# Side-chain swaps in a nanobody against a Paenibacillus FeS cluster biogenesis protein

The target was an FeS cluster biogenesis domain-containing protein from Paenibacillus, possibly a single domain of it. Its binding site combined a helical stretch, a neighbouring glycine-rich loop and a strand tyrosine. Binding was never measured, and all structures and effects described here came from a prediction model.

Target sequence: MKITFSPAAIERLTSELSGQSSRLKLLYDTEGCGCVMNGVPTLLRIEQPEEGDVKAVSSPYEIWYEKRYEVFFEDELKVDYRPGTPSFILRSDNQTYTTHLLLLK

Starting nanobody sequence: EVQLVESGGGLVQPGGSLRLSCTASGMISGPYIIGWYRQAPGNQRELAATIASNGTTYYADSVKGRFTISRDKNTVYLQMNSLKPEDTAVYYCHLLIRNSHPGLSDYWGQGTQVTVSS

Folding the sequences together gives this model.
């Protein structure tokens, strides 16, 4: 799975991470609460990947995702950012996955 | 609307085997993940095994090498070998499908009891 970032998303995300190099994980559910949810994608800052995580082809950020949910995503995704909002946009050329992609720390 | 019908639970001695089955009734279009969660008394429900519509399988560490998930049409099977008392739980069939919006719909079976006792 390939994930790219728009210039606006890079500017905002780098600011949110305080310029620190960070590993991110694309969650398709809120796994941290033990819930199985109607999937709303979320970005999570992680220290290290867990078993079952795989590394996406991504730039400029290191992104991991759960392999078992890969079937729900297209091969190429883009993270965009609408200035003036608290959230990012996850989309592909064919659809928008969410306009409320949150970054959790 | 999808309904899940489970079968195959029961009582078995340690080291024994059981085969669970779950049949999905209704139309499933698009990507999906189907599999099994389990819940022992006093514990949170935990994932055991899944199979995706593209054939990708996943196993929790506690069951790897002992459980095998497979799919034939609308029926998913969990072959459980080398069963241990720790595998005692209610096993729930779970179907996760992507709807027409960016989201998932989930469906649960009623659960089937698996008891492993010496």
């Amino acid at each position: 799975m390939k994930i790219t970032f728009s210039p606006a998303a890079i500017e905002r995300l780098t600011s949110e991470l305080s310029g620190q190099s960070s590993r991110l994980k694309l969650l398709y559910d809120t796994e941290g609460c033990g819930c199985v949810m109607n999937g709303v994608p979320t970005l999570l800052r992680i220290e290290q990947p867990e078993e079952g995580d795989v590394k996406a082809v991504s730039s400029p950020y290191e992104i991991w995702y759960e392999k078992r949910y890969e079937v729900f995503f297209e091969d190429e995704l883009k993270v965009d950012y609408r200035p003036g909002t608290p959230s990012f946009i996850l989309r592909s050329d064919n659809q928008t996955y969410t306009t409320h992609l949150l970054l959790l720390k | 609307e999808v309904q899940l019908v489970e079968s195959g639970g029961g009582l078995v001695q340690p080291g024994g085997s059981l085969r669970l089955s779950c049949t999905a009734s209704g139309m499933i279009s698009g990507p999906y993940i189907i599999g099994w969660y389990r819940q022992a008394p006093g514990n949170q429900r935990e994932l055991a095994a899944t199979i995706a519509s593209n054939g990708t399988t996943y196993y929790a560490d506690s069951v790897k090498g002992r459980f095998t998930i497979s799919r034939d049409k609308n029926t998913v099977y969990l072959q459980m070998n080398s069963l241990k008392p720790e595998d005692t739980a209610v096993y729930y069939c779970h179907l996760l499908i992507r709807n027409s919006h960016p989201g998932l719909s989930d469906y649960w079976g009623q659960g089937t009891q698996v008891t492993v006792s010496s």

Residues are numbered sequentially along each chain, not by an antibody scheme. Initially, the binder's CDR1 and CDR2 loops lay against target residues Arg68, Tyr69, Val71 and Phe72, while CDR3 reached Tyr28, Tyr69, Phe72 and Tyr97. Each mutant was made from, and compared with, the best design so far, called the baseline.

## 1. Arg98Phe

Arg98Phe decreased predicted affinity sharply. In CDR3, Arg98 had rested against target Phe72 and hydrogen-bonded to its backbone, whereas the mutant could not be placed reliably on the target. Phenylalanine offers a nonpolar surface but no side-chain donor, so the missing bond was a plausible cause.

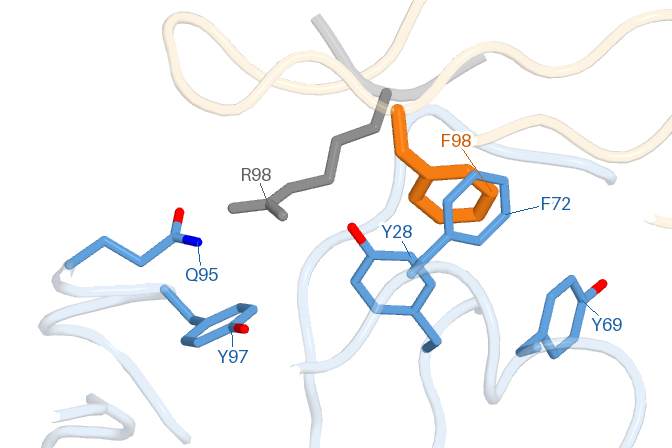
Arg98Phe overlaid on the earlier pose near target Tyr28, Phe72 and Tyr97, with the old side chain gray, the new one orange and target residues blue. Here and below, any dashes link polar atoms that lie close in one sampled model; the text goes by what most predictions agree on, which may be fewer bonds.

## 2. Pro31Leu/Leu104Phe

The predicted effect of Pro31Leu/Leu104Phe was negative. Binder Pro31 in CDR1 had covered target Val71 and Phe72, and Leu104 in CDR3 had met Tyr28 and Phe72. The mutant's position on the target was uncertain. Both swaps kept nonpolar character while adding bulk, which suggested a problem of shape, although their shares could not be separated.

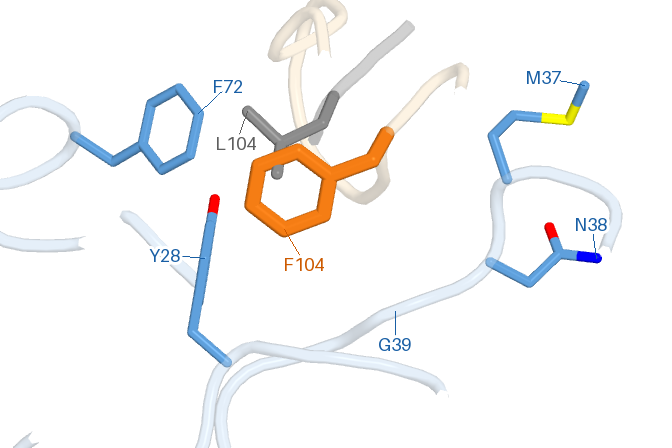
The Leu104Phe swap near target Tyr28, Gly39 and Phe72.

## 3. Arg98Val/Pro102Ile

With Arg98Val/Pro102Ile, predicted affinity fell. Valine could not reproduce the hydrogen bond from binder Arg98 to the target's Phe72 backbone, and isoleucine replaced a rigid CDR3 proline that had leaned on target Tyr97. No dependable binding arrangement emerged, and either swap could have been responsible.

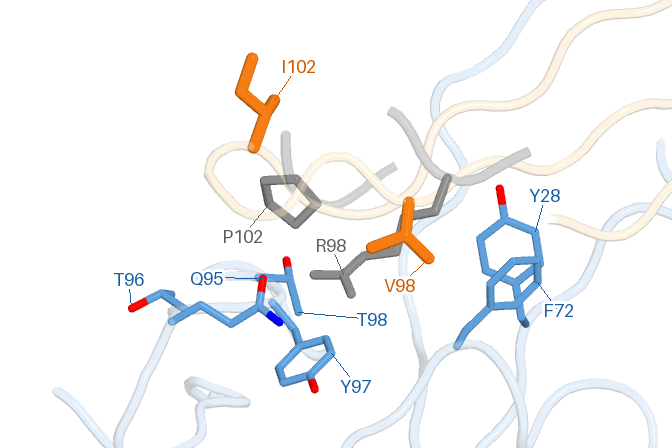
Arg98Val/Pro102Ile with target Tyr28, Phe72 and Tyr97.

## 4. Thr56Val

Thr56Val increased predicted affinity. The CDR2 threonine had only grazed target Lys67, whereas valine settled against it. The swap exchanges a hydroxyl for a methyl at nearly constant size, which probably suited the hydrocarbon portion of the lysine side chain. This mutant became the baseline.

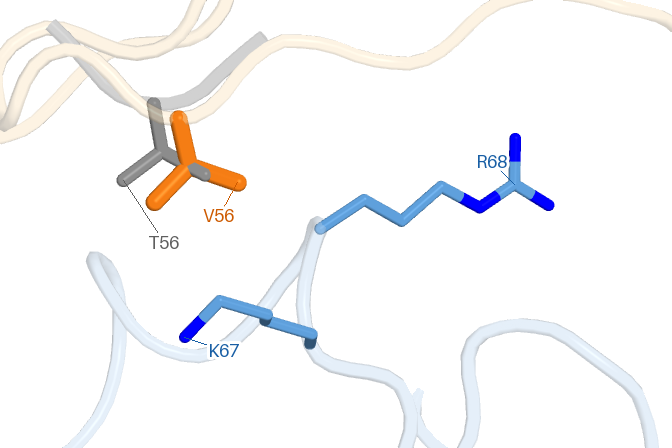
Thr56Val beside target Lys67 and Arg68.

## 5. Leu104Asp

Leu104Asp was expected to hurt binding. In the baseline, binder Leu104 lay against target Tyr28, Gly39 and Phe72, but the model found no convincing placement for the mutant. A short, charged side chain would cover those rings poorly and be costly to withdraw from water, which probably explained the loss.

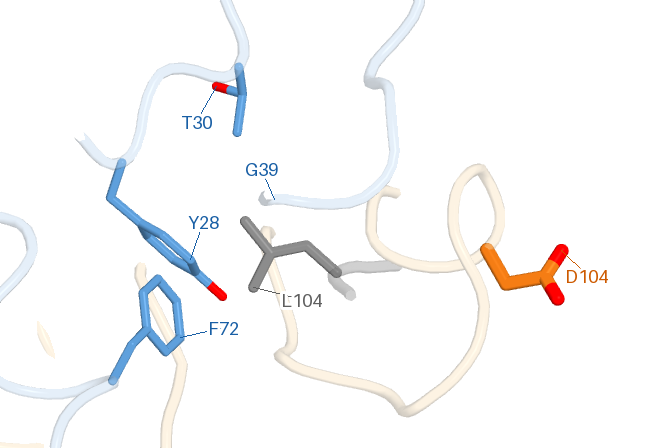
Leu104Asp overlaid on the earlier pose near target Tyr28, Gly39 and Phe72.

## 6. Arg98Tyr

Predicted affinity fell steeply with Arg98Tyr. Binder Arg98 had touched target Phe72 and Tyr97 while bonding to the Phe72 backbone, and the mutant's binding geometry was unresolved. Tyrosine can donate a hydrogen bond, so a donor alone was apparently insufficient. Arginine's reach, flexibility or charge may also have mattered.

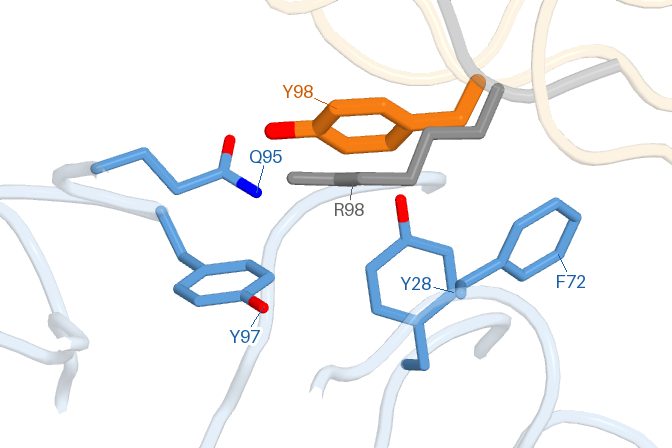
Arg98Tyr near target Tyr28, Phe72 and Tyr97.

## 7. Leu104Phe

On its own, Leu104Phe decreased predicted affinity. The new ring kept leucine's contacts with target Tyr28 and Gly39 but lost Phe72, and a contact gained between binder framework Leu47 and target Arg68 did not compensate. Leucine's branched shape seemed to span the two target aromatics better than a larger, flat ring.

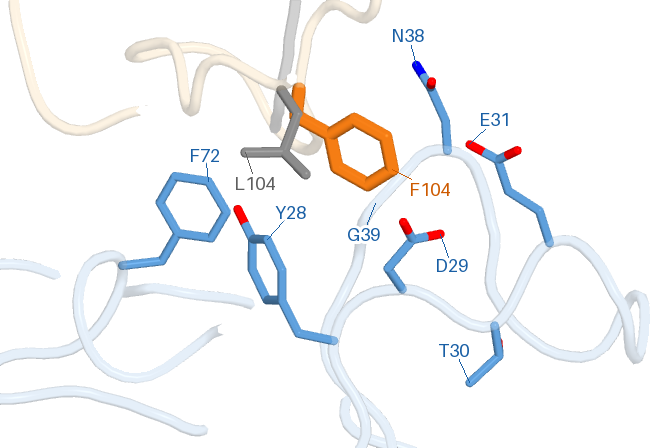
Leu104Phe among target Tyr28, Asn38, Gly39 and Phe72.

## 8. Asp106Gly

The predicted effect of Asp106Gly was positive. The CDR3 aspartate had pressed against target Val36, which glycine only skimmed. Binder Leu104 exchanged its packing against target Gly39 for a backbone-to-backbone hydrogen bond with it, while binder Leu47 and Leu96 gained contacts with target Arg68 and Tyr69, respectively.

Removing a charge from beside a nonpolar residue, or freeing the backbone, may have let CDR3 seat better. The swap was carried forward with Thr56Val.

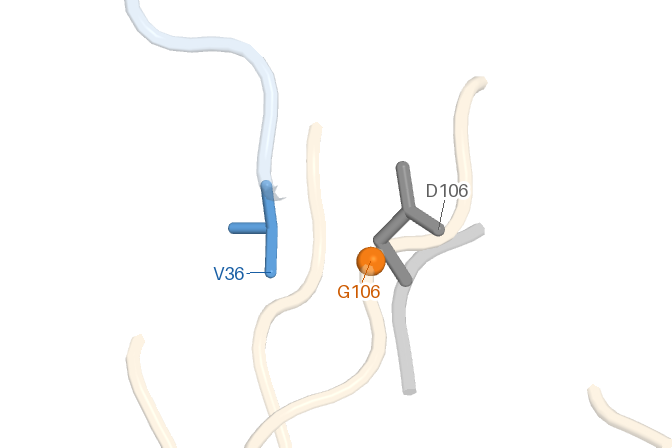
Asp106Gly next to target Val36.

## 9. Arg98Phe

In the updated baseline, Arg98Phe caused a large decrease in predicted affinity. Binder Arg98 now hydrogen-bonded to target Tyr28 as well as to the backbone of Phe72, against which it still rested. Phenylalanine could supply neither bond, and the mutant again lacked a trustworthy placement, consistent with a polar anchoring role for arginine.

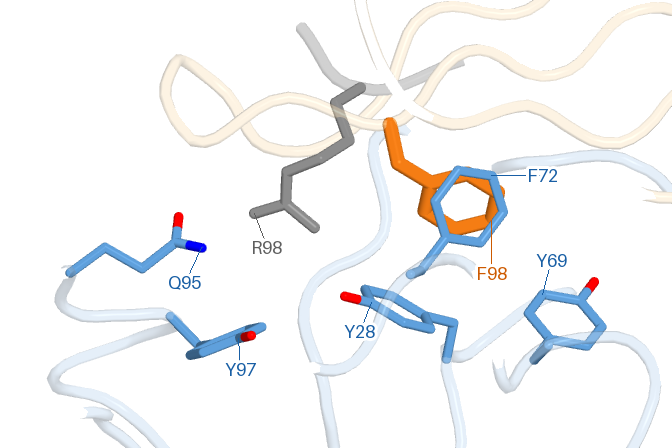
Arg98Phe overlaid on the earlier pose near target Tyr28, Tyr69 and Phe72.

## 10. Ser53Val

Ser53Val was expected to hurt binding substantially. Serine and valine alike made only marginal contact from CDR2 with target Val71, so the added nonpolar bulk brought no new packing. Elsewhere, binder Leu47 lost target Arg68 and binder Val56 lost Lys67. The branched side chain may have shifted CDR2 and loosened its hold on the helix.

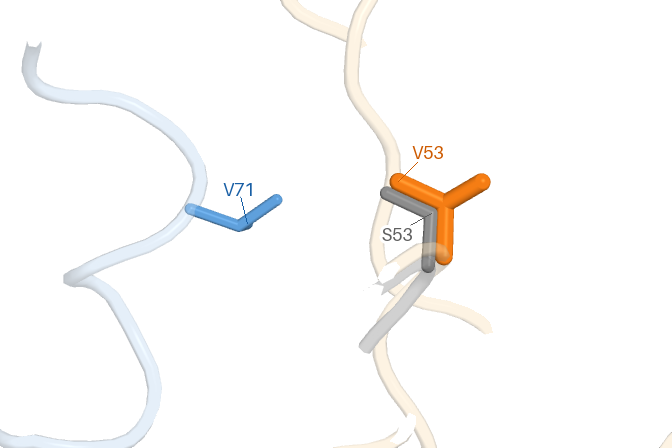
Ser53Val near target Val71.

## 11. Tyr32Trp/Arg98Phe

For Tyr32Trp/Arg98Phe, the predicted effect was strongly negative. Binder Tyr32 in CDR1 had lain at the fringe of target Val71 and Phe72, while Arg98 had bonded to Tyr28 and the Phe72 backbone. The mutant could not be positioned with confidence. Arg98Phe alone had behaved similarly and was enough to account for the result.

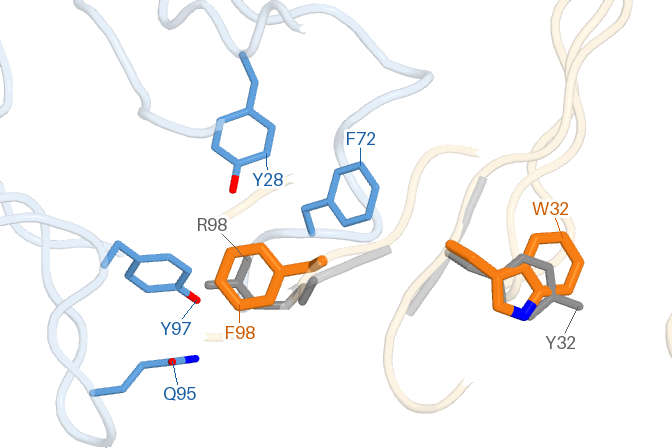
Tyr32Trp/Arg98Phe with target Tyr28, Phe72 and Tyr97.

## 12. Tyr32Trp

Tyr32Trp alone left predicted affinity essentially unchanged. Like tyrosine, tryptophan only brushed target Val71 and Phe72. Binder Ser105 gained a hydrogen bond to target Asn38, while binder Arg98 stopped packing against Phe72. This peripheral position appeared to tolerate a larger ring without making use of it, and the swap was not kept.

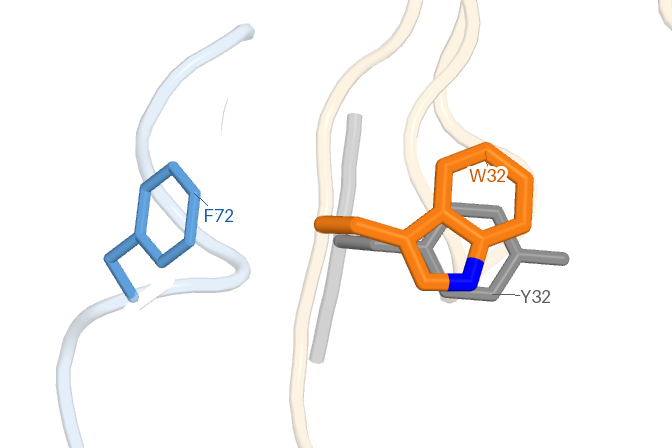
Tyr32Trp near target Phe72.

## 13. Val56Glu/Leu104Ile

Predicted affinity fell sharply with Val56Glu/Leu104Ile. Binder Glu56 gave up valine's contact with target Lys67 and, instead of pairing with that lysine, sat near the like-charged Glu70. Binder Ile104 retained the target Tyr28 and Phe72 contacts and the Gly39 backbone bond, and also packed against Gly39. Charge repulsion and lost packing at position 56 were the likelier explanation, although neither swap was tested alone.

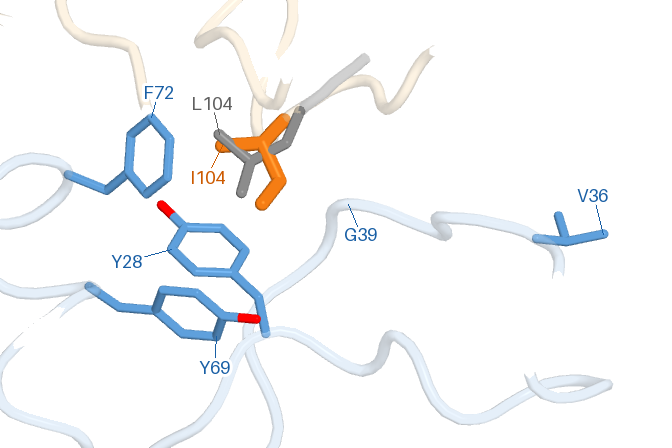
The Leu104Ile swap among target Tyr28, Gly39 and Phe72.

## 14. Ser53Glu

Ser53Glu had a large negative predicted effect. The binder's serine had sat just within reach of target Val71, and the mutant yielded no credible complex. Because both a nonpolar and an acidic replacement had fared badly, CDR2 may have needed serine's small size or hydroxyl to hold its shape. The faint target contact alone did not explain this sensitivity.

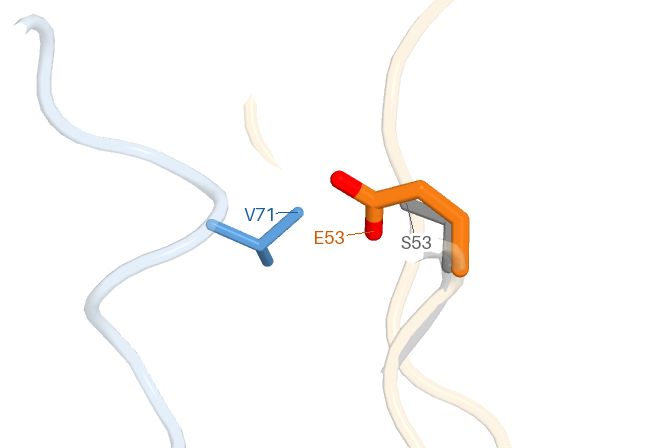
Ser53Glu overlaid on the earlier pose near target Val71.

## 15. His94Leu

Predicted affinity decreased with His94Leu. At the base of CDR3, histidine had lightly touched target Gly34, whereas leucine made no consistent target contact. Binder Pro102 gained target Thr98, but binder Leu47 lost Arg68. These distant changes suggested a shift in how the nanobody sat, though the contacts gave no clear cause.

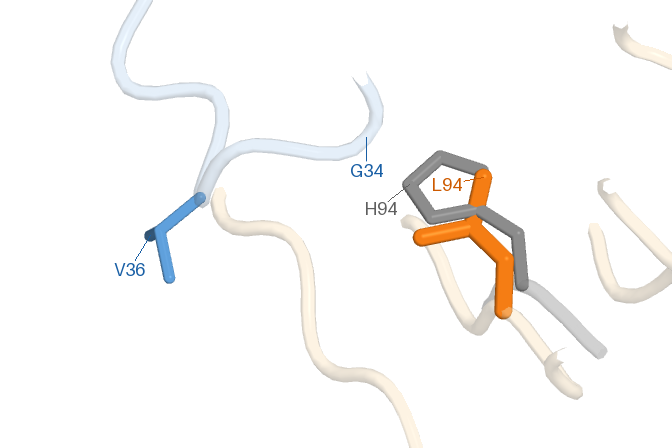
His94Leu near target Gly34 and Val36.

## 16. Thr50Tyr

Thr50Tyr was expected to hurt binding severely. The CDR2 threonine had made glancing contact with target Arg68, and the mutant's placement was unreliable. Tyrosine can stack against arginine, but binder Leu47 and Tyr58 already met Arg68, so there may have been no room for another ring.

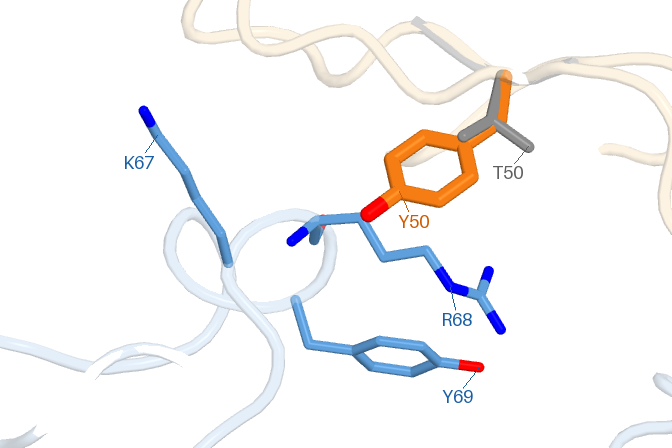
Thr50Tyr overlaid on the earlier pose near target Lys67, Arg68 and Tyr69.

## 17. Pro102Gly/Gly103Arg

Predicted affinity rose with Pro102Gly/Gly103Arg. In CDR3, Pro102 had rested on target Thr96 and Tyr97, whereas Gly102 left them and only skimmed Gly39. Binder position 103 went from a faint touch on Gly39 to lying along target Gly39 and Val40, with a hydrogen bond to the Asn38 backbone. Binder Arg98 lost its packing against Phe72 but kept its hydrogen bonds.

Glycine may have given the loop the freedom to present the new arginine, whose long side chain suits an exposed stretch of backbone. Neither swap could be credited separately, and both were kept.

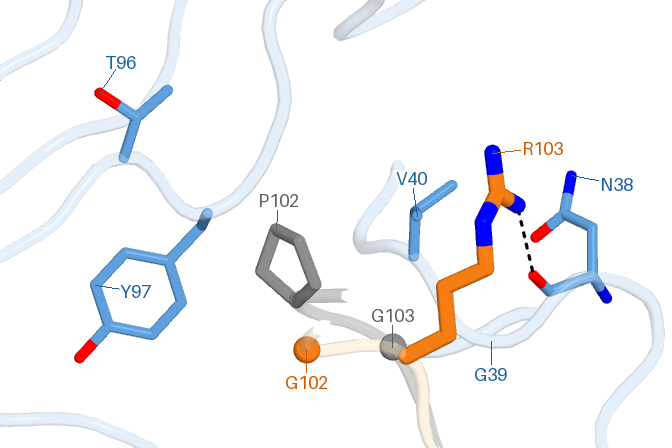
Pro102Gly/Gly103Arg with target Asn38, Gly39, Val40, Thr96 and Tyr97.

## The final design

The best design overall carried Thr56Val/Pro102Gly/Gly103Arg/Asp106Gly. Its predicted affinity was far higher than that of the starting nanobody, and its interface was modelled with confidence.

Final nanobody sequence: EVQLVESGGGLVQPGGSLRLSCTASGMISGPYIIGWYRQAPGNQRELAATIASNGVTYYADSVKGRFTISRDKNTVYLQMNSLKPEDTAVYYCHLLIRNSHGRLSGYWGQGTQVTVSS

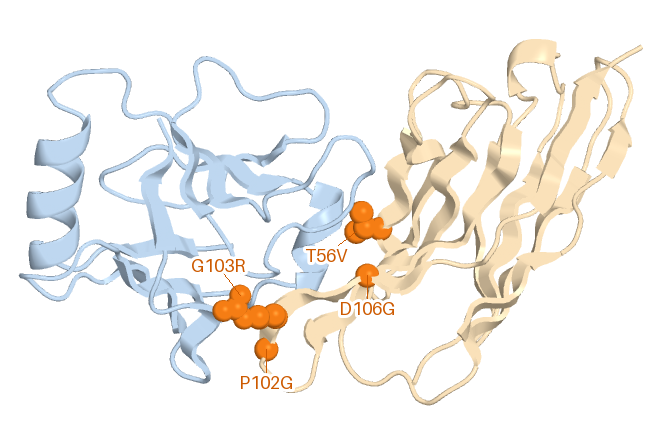
The whole final complex, with the target pale blue, the binder pale orange and side chains that differ from the start as orange spheres.

## What the target wants from a binder

The predictions favored nonpolar coverage of target Tyr69, Val71 and Phe72, supplied by binder Pro31, Ile33, Ala52 and Leu96. Leucine at binder position 104 bridged target Tyr28 and Phe72, and arginine at 98 hydrogen-bonded to Tyr28 and the Phe72 backbone. Target Lys67 was suited by a small nonpolar side chain at binder position 56, while Arg68 was met by binder Leu47 and Tyr58.

Along the target's glycine-rich loop, the predictions favored glycine at binder position 106 and the Gly102/Arg103 pair, with hydrogen bonds from binder Arg103 and Leu104 to the target backbone. Framework Tyr37, Arg45 and Trp108 covered target Cys33 to Cys35, and binder Lys64 formed a salt bridge with target Glu51 despite the like-charged binder Asp61 nearby. These framework residues were never varied.

The predictions argued against replacing binder Arg98, placing aspartate or phenylalanine at 104, putting leucine at 94, or enlarging Thr50 or Ser53. An acid at 56, close to target Glu70, also looked unfavorable, although it was seen only alongside another swap.